The target is the bacterial sulfurtransferase TusA.

Target sequence: MAEKHINARGLQCPGPIVQIFKEAQNCAAGDILCVEVTDQGFKKDIAAWCKKTKNELLSLEEEGGVIKARIKKG

Starting antibody Fv, numbered sequentially along each chain: VH: QVQLVQSGAEVKKPGASVKVSCKAFGYTFTLFLIHWVRQAPGQGLEWVGWILPKLDMVNYAQKFQGRVTMTRDTSISTAYMELSRLRSDDTAVYYCARSKVEPSPFDIWGQGTMVTVSS VL: DIQMTQSPSSVSASVGDRVTIACRASESVGSRLNWYQQRPGKAPQLLIYAASSLASGVPSRFSGSGSGTDFTLTINSLQPEDFATYYCQQHNKYPYTFGGGTKLEIK

Predicted complex (target, then binder):
Amino acid sequence: MAEKHINARGLQCPGPIVQIFKEAQNCAAGDILCVEVTDQGFKKDIAAWCKKTKNELLSLEEEGGVIKARIKKG
Amino acid sequence: QVQLVQSGAEVKKPGASVKVSCKAFGYTFTLFLIHWVRQAPGQGLEWVGWILPKLDMVNYAQKFQGRVTMTRDTSISTAYMELSRLRSDDTAVYYCARSKVEPSPFDIWGQGTMVTVSS
Amino acid sequence: DIQMTQSPSSVSASVGDRVTIACRASESVGSRLNWYQQRPGKAPQLLIYAASSLASGVPSRFSGSGSGTDFTLTINSLQPEDFATYYCQQHNKYPYTFGGGTKLEIK
């Protein structure tokens, strides 16, 4: 199980989702994607994407205007 | 040439559903958002939502949540918007429009589909 | 929701005139502001994106300015084909919202 880090700060939604999708194609099941985002639309977008793709949203936290998400690849 | 071509006008009764199609030409359909925007007669523009065809991912304006469904068929480069439980104030021209994911201007618009809801 | 207020709601002008249209957002949208032109009976067309960038094929007599909450569209030396309705649109927050429109009529 590996962790991949994605810096998507400054991207407008749904741009961060597209980056997560690209990186997920290089991940094995059980790998963790750690994503940083600043656009607030991401909170809605990532929940919808994980539900549709059967990837698990492990955590979604915000600190200092930066949203940090951890996603387990299914 | 890049264009979006929509299905023809629809007349519906209150309570019915309507499904409008939007076929894309001249570009890679799956890499762009398709937005839906409506315009009631004599009124301004109202954003309904978008679909990202590659991911089959949608975002609806809260006003339409629960009544709108956006889908696509990538094999024929076509997006769809279905609006259910129609009421008279849903009477409008419905446009599809394309944008890049970033930045997001609506650079290509369909011709519009008139949907009339009358008893 | 971010409210977009356009003024004036209509303006009468002559060919050759300079026209300025205002758009105000209820909160900052940065530069995530577009302008569209809609001729009668036609779909909207993109004029300006990112507040001030001219879309491909749009004549240089159109210009956009502003950031944050206050934006303007300027048309220099009005032409007959410019008589249309103009809409600003923000894409900073969902739902994306449009101004109420400014109808530009021939005097």
């Amino acid at each position: 199980m590996a962790e991949k880090h994605i810096n998507a700060r400054g991207l407008q939604c749904p741009g961060p989702i597209v980056q997560i999708f690209k990186e997920a194609q290089n991940c094995a099941a059980g790998d963790i994607l750690c994503v940083e985002v600043t656009d607030q639309g991401f909170k809605k977008d990532i929940a919808a994407w994980c539900k549709k793709t059967k990837n698990e949203l492990l955590s979604l936290e915000e600190e200092g205007g930066v949203i940090k998400a951890r996603i387990k690849k299914g | 040439q890049v264009q979006l071509v929509q299905s023809g006008a629809e007349v519906k009764k209150p309570g019915a559903s309507v499904k409008v199609s939007c076929k894309a030409f001249g570009y890679t359909f799956t890499l762009f958002l398709i937005h839906w925007v409506r315009q009631a007669p004599g009124q301004g523009l109202e954003w309904v939502g978008w679909i990202l065809p590659k991911l089959d991912m949608v975002n609806y304006a809260q006003k339409f949540q629960g009544r709108v469904t956006m889908t696509r068929d990538t094999s024929i480069s076509t997006a769809y918007m279905e609006l259910s439980r129609l009421r008279s104030d849903d009477t409008a021209v419905y446009y599809c429009a394309r944008s890049k994911v970033e930045p997001s201007p609506f650079d290509i618009w369909g011709q519009g589909t008139m949907v009339t809801v009358s008893s | 929701d971010i409210q977009m207020t356009q003024s004036p709601s209509s303006v009468s002008a002559s060919v050759g005139d300079r026209v300025t249209i205002a758009c105000r957002a209820s909160e900052s949208v940065g530069s995530r502001l577009n302008w569209y032109q809609q001729r009668p009976g036609k779909a909207p067309q993109l004029l300006i994106y990112a507040a001030s960038s001219l879309a491909s094929g749009v004549p240089s007599r159109f210009s956009g300015s502003g950031s944050g909450t206050d934006f303007t569209l300027t048309i220099n030396s009005l032409q007959p084909e410019d008589f249309a309705t103009y809409y600003c649109q923000q894409h900073n927050k969902y739902p994306y919202t449009f101004g109420g429109g400014t109808k530009l009529e021939i005097k």

All structures and binding effects described here are computed predictions, not measurements.

The first step is heavy-chain L55T, at a CDR-H2 leucine that rests against TusA F21. Relative to the starting design, which serves as the reference until a variant betters it, predicted affinity is sharply lowered. The model finds no reliable binding pose, suggesting that a small, polar threonine cannot replace leucine against the aromatic ring.

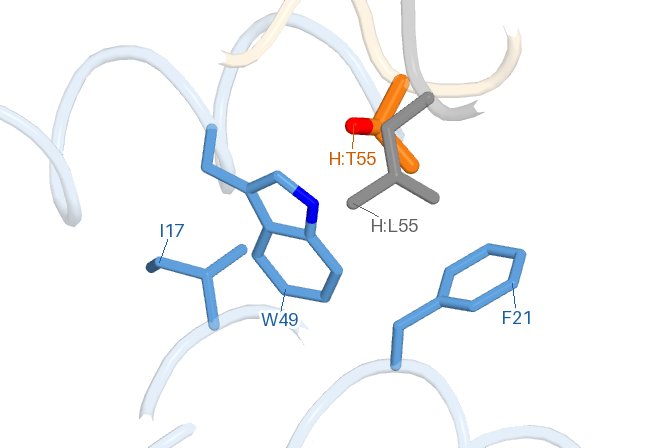
Heavy-chain L55T, with the old side chain in gray, the new one in orange, and TusA I17, F21 and W49 in blue. These views use one predicted model apiece and draw its polar contacts as dashes; the discussion ignores those that don't recur across predictions.

Heavy-chain E102A shortens a CDR-H3 glutamate that contacts TusA L11 and Q12 and hydrogen-bonds to the Q12 backbone. When the change is modeled, the complex is about as stable as the reference, which is retained. Alanine makes no lasting target contact, so the glutamate's interactions may bring little net benefit.

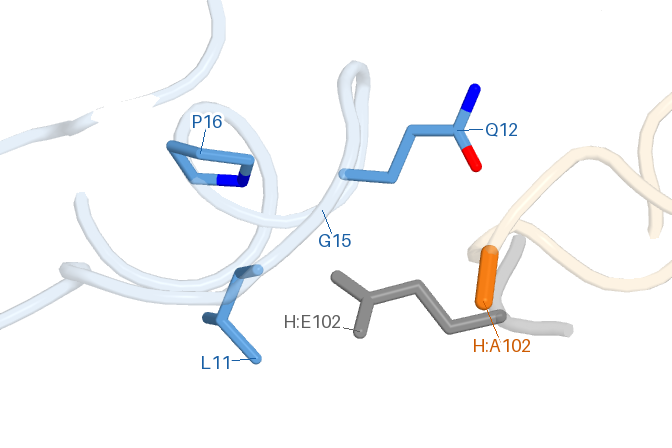
Heavy-chain E102A beside TusA L11, Q12, G15 and P16.

Heavy-chain N59D alters a CDR-H2 asparagine that lies against TusA K44 and hydrogen-bonds to K44 and D45. The variant's predicted affinity comes out about even, and the reference stands. Aspartate forms a salt bridge with K44, and the light chain gains hydrogen bonds to TusA Q12 and C13. Heavy-chain Y60 and E102 lose hydrogen bonds, which may cancel those gains.

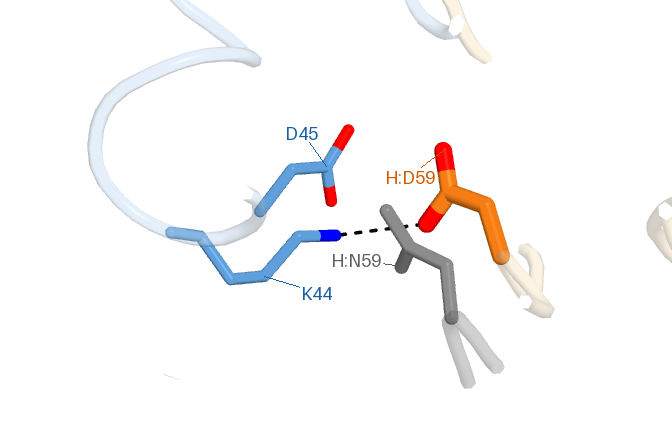
Heavy-chain N59D with TusA K44 and D45.

The next step pairs heavy-chain E102M with light-chain R32H. The glutamate contacts TusA L11 and Q12, while the CDR-L1 arginine touches Q12 and forms a salt bridge with D39. The model indicates an interface of similar strength, and neither change is kept. Methionine meets TusA L11 and G15, whereas histidine has no persistent partner. The pose shifts, adding a hydrogen bond from light-chain N92 but removing those from heavy-chain N59, apparently an even trade.

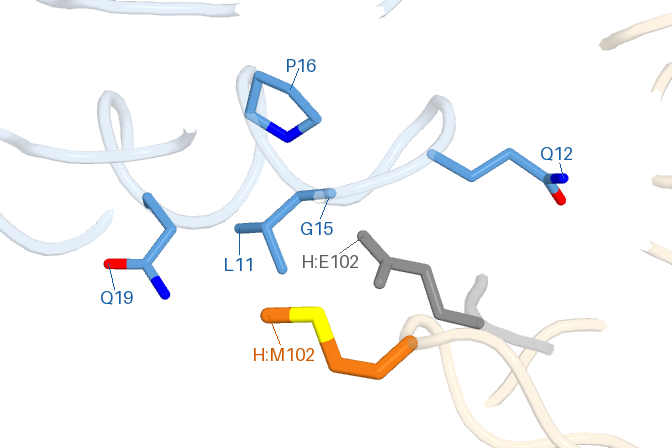
Heavy-chain E102M near TusA L11, Q12, G15, P16 and Q19.

Heavy-chain L55Q puts an amide in place of the leucine touching TusA F21. This variant has lower predicted affinity than the reference and is dropped. Its pose is uncertain, but the loss is milder than with threonine, perhaps because the longer side chain retains some nonpolar reach.

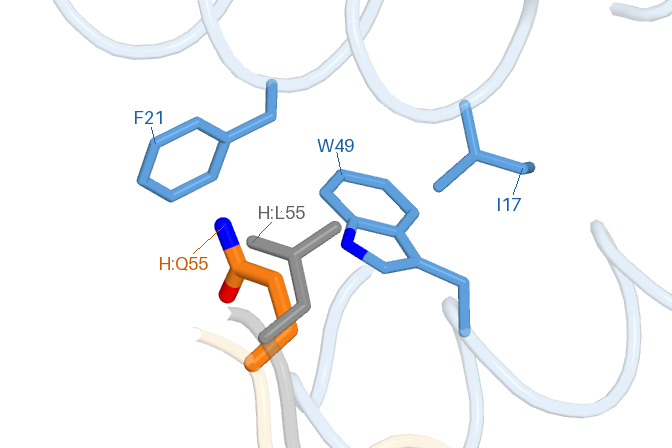
Heavy-chain L55Q laid onto the reference pose, with TusA I17, F21 and W49.

Heavy-chain L52D replaces a CDR-H2 leucine that only grazes TusA V18. In terms of predicted binding, it is a large setback, and the reference is unchanged. No dependable pose emerges. The faint original contact does not explain so large a loss, though burying a charge near a nonpolar surface might.

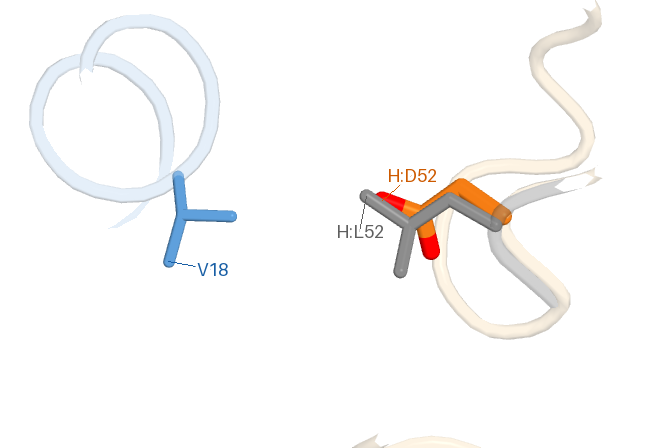
Heavy-chain L52D laid onto the reference pose, with TusA V18.

Consider heavy-chain L55I together with light-chain R32N, replacing the leucine on TusA F21 and the arginine on Q12 and D39. Predicted affinity is neither clearly raised nor lowered, so the reference stays. Isoleucine contacts TusA I17 and F21, asparagine makes no sustained contact, and the pose shifts as it does in the variant containing light-chain R32H. Although neither change is isolated, the result suggests that heavy-chain position 55 accepts another hydrophobic residue of similar size.

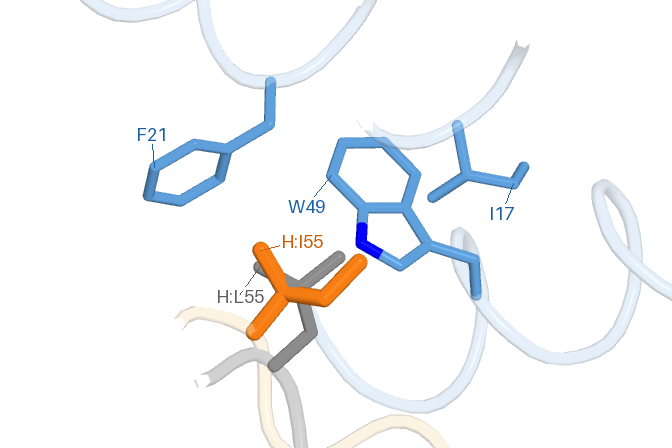
Heavy-chain L55I beside TusA I17, F21 and W49.

Heavy-chain V101M lengthens a CDR-H3 valine that sits against TusA P14 and V18. When this is modeled, the stability of the complex is essentially unaffected, and the change is set aside. Methionine keeps the V18 contact and heavy-chain P103 takes over at P14, while heavy-chain E102 loses its packing against Q12. Contacts seem to be redistributed without net gain.

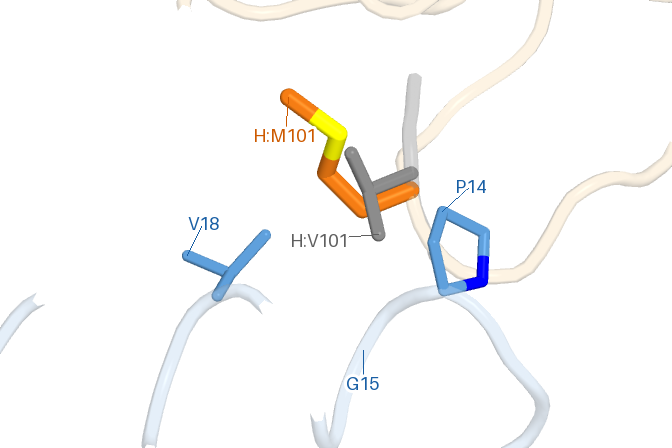
Heavy-chain V101M with TusA P14, G15 and V18.

Heavy-chain E102Q neutralizes the glutamate that lies along TusA L11 and Q12 and bonds to the Q12 backbone. Its predicted affinity comes out ahead, making this variant the new reference. Glutamine preserves those contacts, and light-chain Y94 gains a hydrogen bond to the TusA C13 backbone. Alanine and methionine also remove the charge but forfeit the bond to Q12, so the advantage probably lies in keeping that bond without the cost of stripping water from a carboxylate.

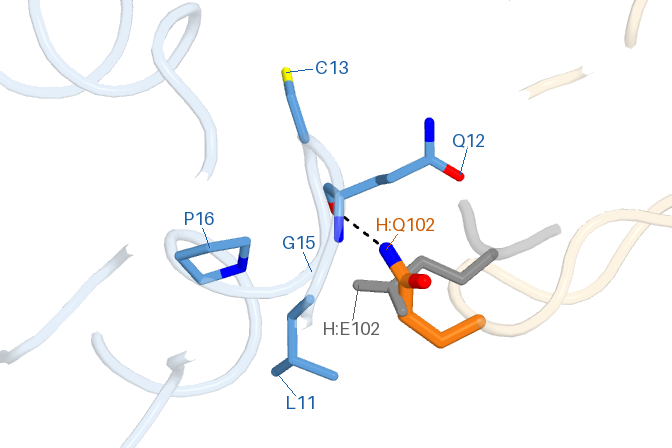
Heavy-chain E102Q near TusA L11, Q12, C13, G15 and P16.

Heavy-chain L52D is next applied to the new reference, where the leucine contacts TusA P14. The model indicates a greatly weakened interface, and the change is discarded. Again the binder cannot be placed reliably. The same result in both backgrounds suggests that aspartate is poorly suited to the nonpolar surroundings of TusA P14 and V18.

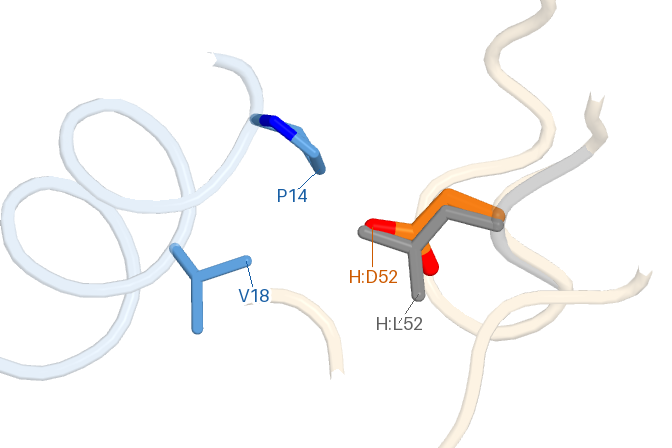
Heavy-chain L52D laid onto the reference pose, with TusA P14 and V18.

Heavy-chain M57I and V101L are made together. In the reference, the CDR-H2 methionine spans TusA P14, I17 and D45, and the valine touches V18. The variant has lower computed affinity and is not carried forward. Leucine still meets V18, but isoleucine exchanges the methionine's partners for TusA W49. The shorter, branched residue may lack the necessary reach, although this step cannot separate the two changes.

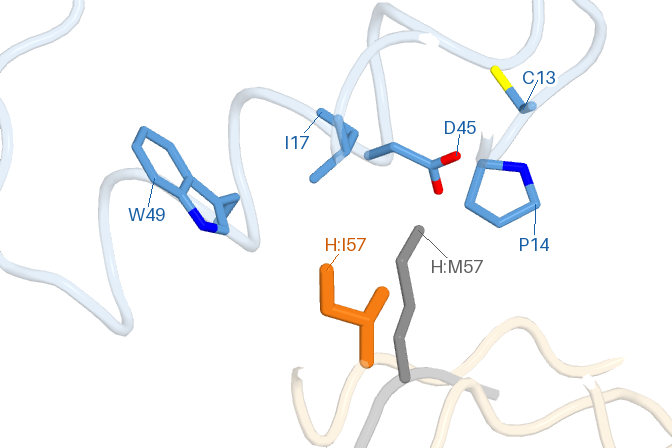
Heavy-chain M57I with TusA C13, P14, I17, D45 and W49.

Heavy-chain L55N replaces a leucine that now both touches TusA F21 and hydrogen-bonds through its backbone to K52. For predicted binding, this is a major loss, and leucine is retained. The model settles on no trustworthy pose. As with threonine and glutamine, a polar side chain appears mismatched to the hydrophobic helical surface around F21.

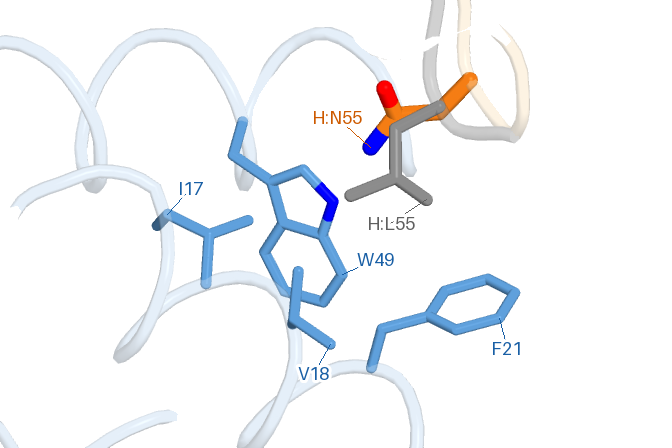
Heavy-chain L55N laid onto the reference pose, with TusA I17, V18, F21 and W49.

Consider heavy-chain M57N, a lone change at the methionine contacting TusA P14, I17 and D45. Predicted affinity is lowered, and the reference remains. Like isoleucine, asparagine rests on TusA W49 instead. Since a polar and a nonpolar replacement give up the same contacts, methionine's length and flexibility probably matter here.

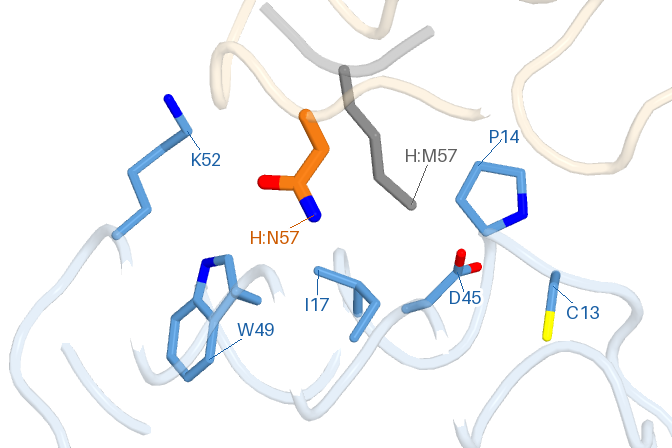
Heavy-chain M57N near TusA C13, P14, I17, D45, W49 and K52.

Heavy-chain S104Q extends a CDR-H3 serine that has no consistent contact with TusA. When the change is modeled, the complex is stabilized, and it joins heavy-chain E102Q in the reference. Glutamine lies against TusA Q12 and hydrogen-bonds to the C13 backbone, probably crossing a gap too wide for serine. Light-chain R32 also recovers its salt bridge with TusA D39, and light-chain Y94 gains packing against C13.

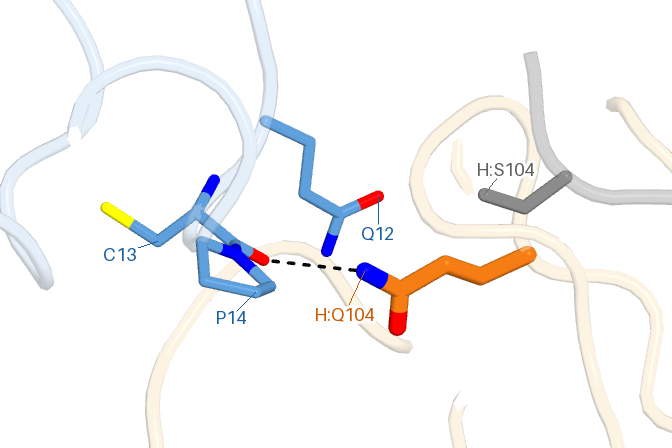
Heavy-chain S104Q beside TusA Q12, C13 and P14.

Heavy-chain V101I is combined with light-chain Y94R. The valine touches TusA P14, while the CDR-L3 tyrosine contacts C13 and G41 and hydrogen-bonds to D45. Set against the reference, predicted affinity comes out far ahead, and both changes are kept. Isoleucine stays on P14, and arginine forms a salt bridge with D45 and a hydrogen bond to the G41 backbone. Heavy-chain L52 and M57 regain contact with P14 and the heavy-chain L55 backbone again bonds to TusA K52, while light-chain R32 loses its salt bridge. Charge pairing at D45 and closer packing around P14 may both contribute, but neither change can be credited alone.

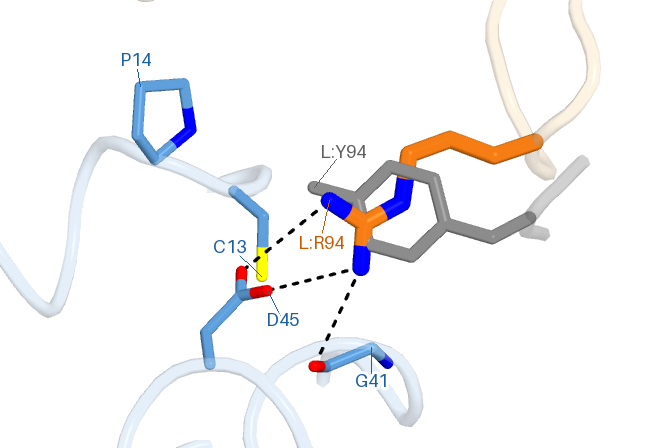
Light-chain Y94R with TusA C13, P14, G41 and D45.

The best design overall carries heavy-chain V101I, E102Q and S104Q with light-chain Y94R. It is predicted to bind far better than the starting design, and its interface is modeled with confidence.

Final sequence: VH: QVQLVQSGAEVKKPGASVKVSCKAFGYTFTLFLIHWVRQAPGQGLEWVGWILPKLDMVNYAQKFQGRVTMTRDTSISTAYMELSRLRSDDTAVYYCARSKIQPQPFDIWGQGTMVTVSS VL: DIQMTQSPSSVSASVGDRVTIACRASESVGSRLNWYQQRPGKAPQLLIYAASSLASGVPSRFSGSGSGTDFTLTINSLQPEDFATYYCQQHNKRPYTFGGGTKLEIK

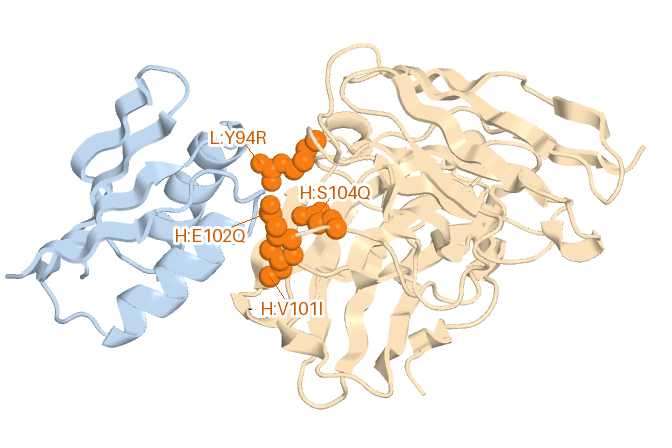
The whole final complex, with TusA in pale blue, the binder in pale orange, and side chains that differ from the start as orange spheres.

Against TusA, the predictions favor hydrophobic cover for P14 and the adjoining helical surface of I17, V18, F21 and W49. Heavy-chain L33, W50, L52, M57 and I101 gather around P14, while heavy-chain K54 and L55 meet F21. Within the heavy chain, position 55 suits leucine or probably isoleucine, position 52 suits leucine, and position 57 suits the long, flexible methionine. Position 101 appears to allow some variation among nonpolar residues.

Along the TusA loop from G10 to C13, the predictions favor neutral side chains long enough to hydrogen-bond to the backbone, as glutamine does at heavy-chain 102 and 104, with light-chain H91 and Y96 bonding to Q12. Arginine at light-chain 94 complements TusA D45, although its benefit is seen only alongside heavy-chain V101I. The salt bridge to TusA D39 appears dispensable, and adding one to K44 brings no predicted gain. The choices to avoid, all in the heavy chain, are polar residues at 55, aspartate at 52 and shorter side chains at 57.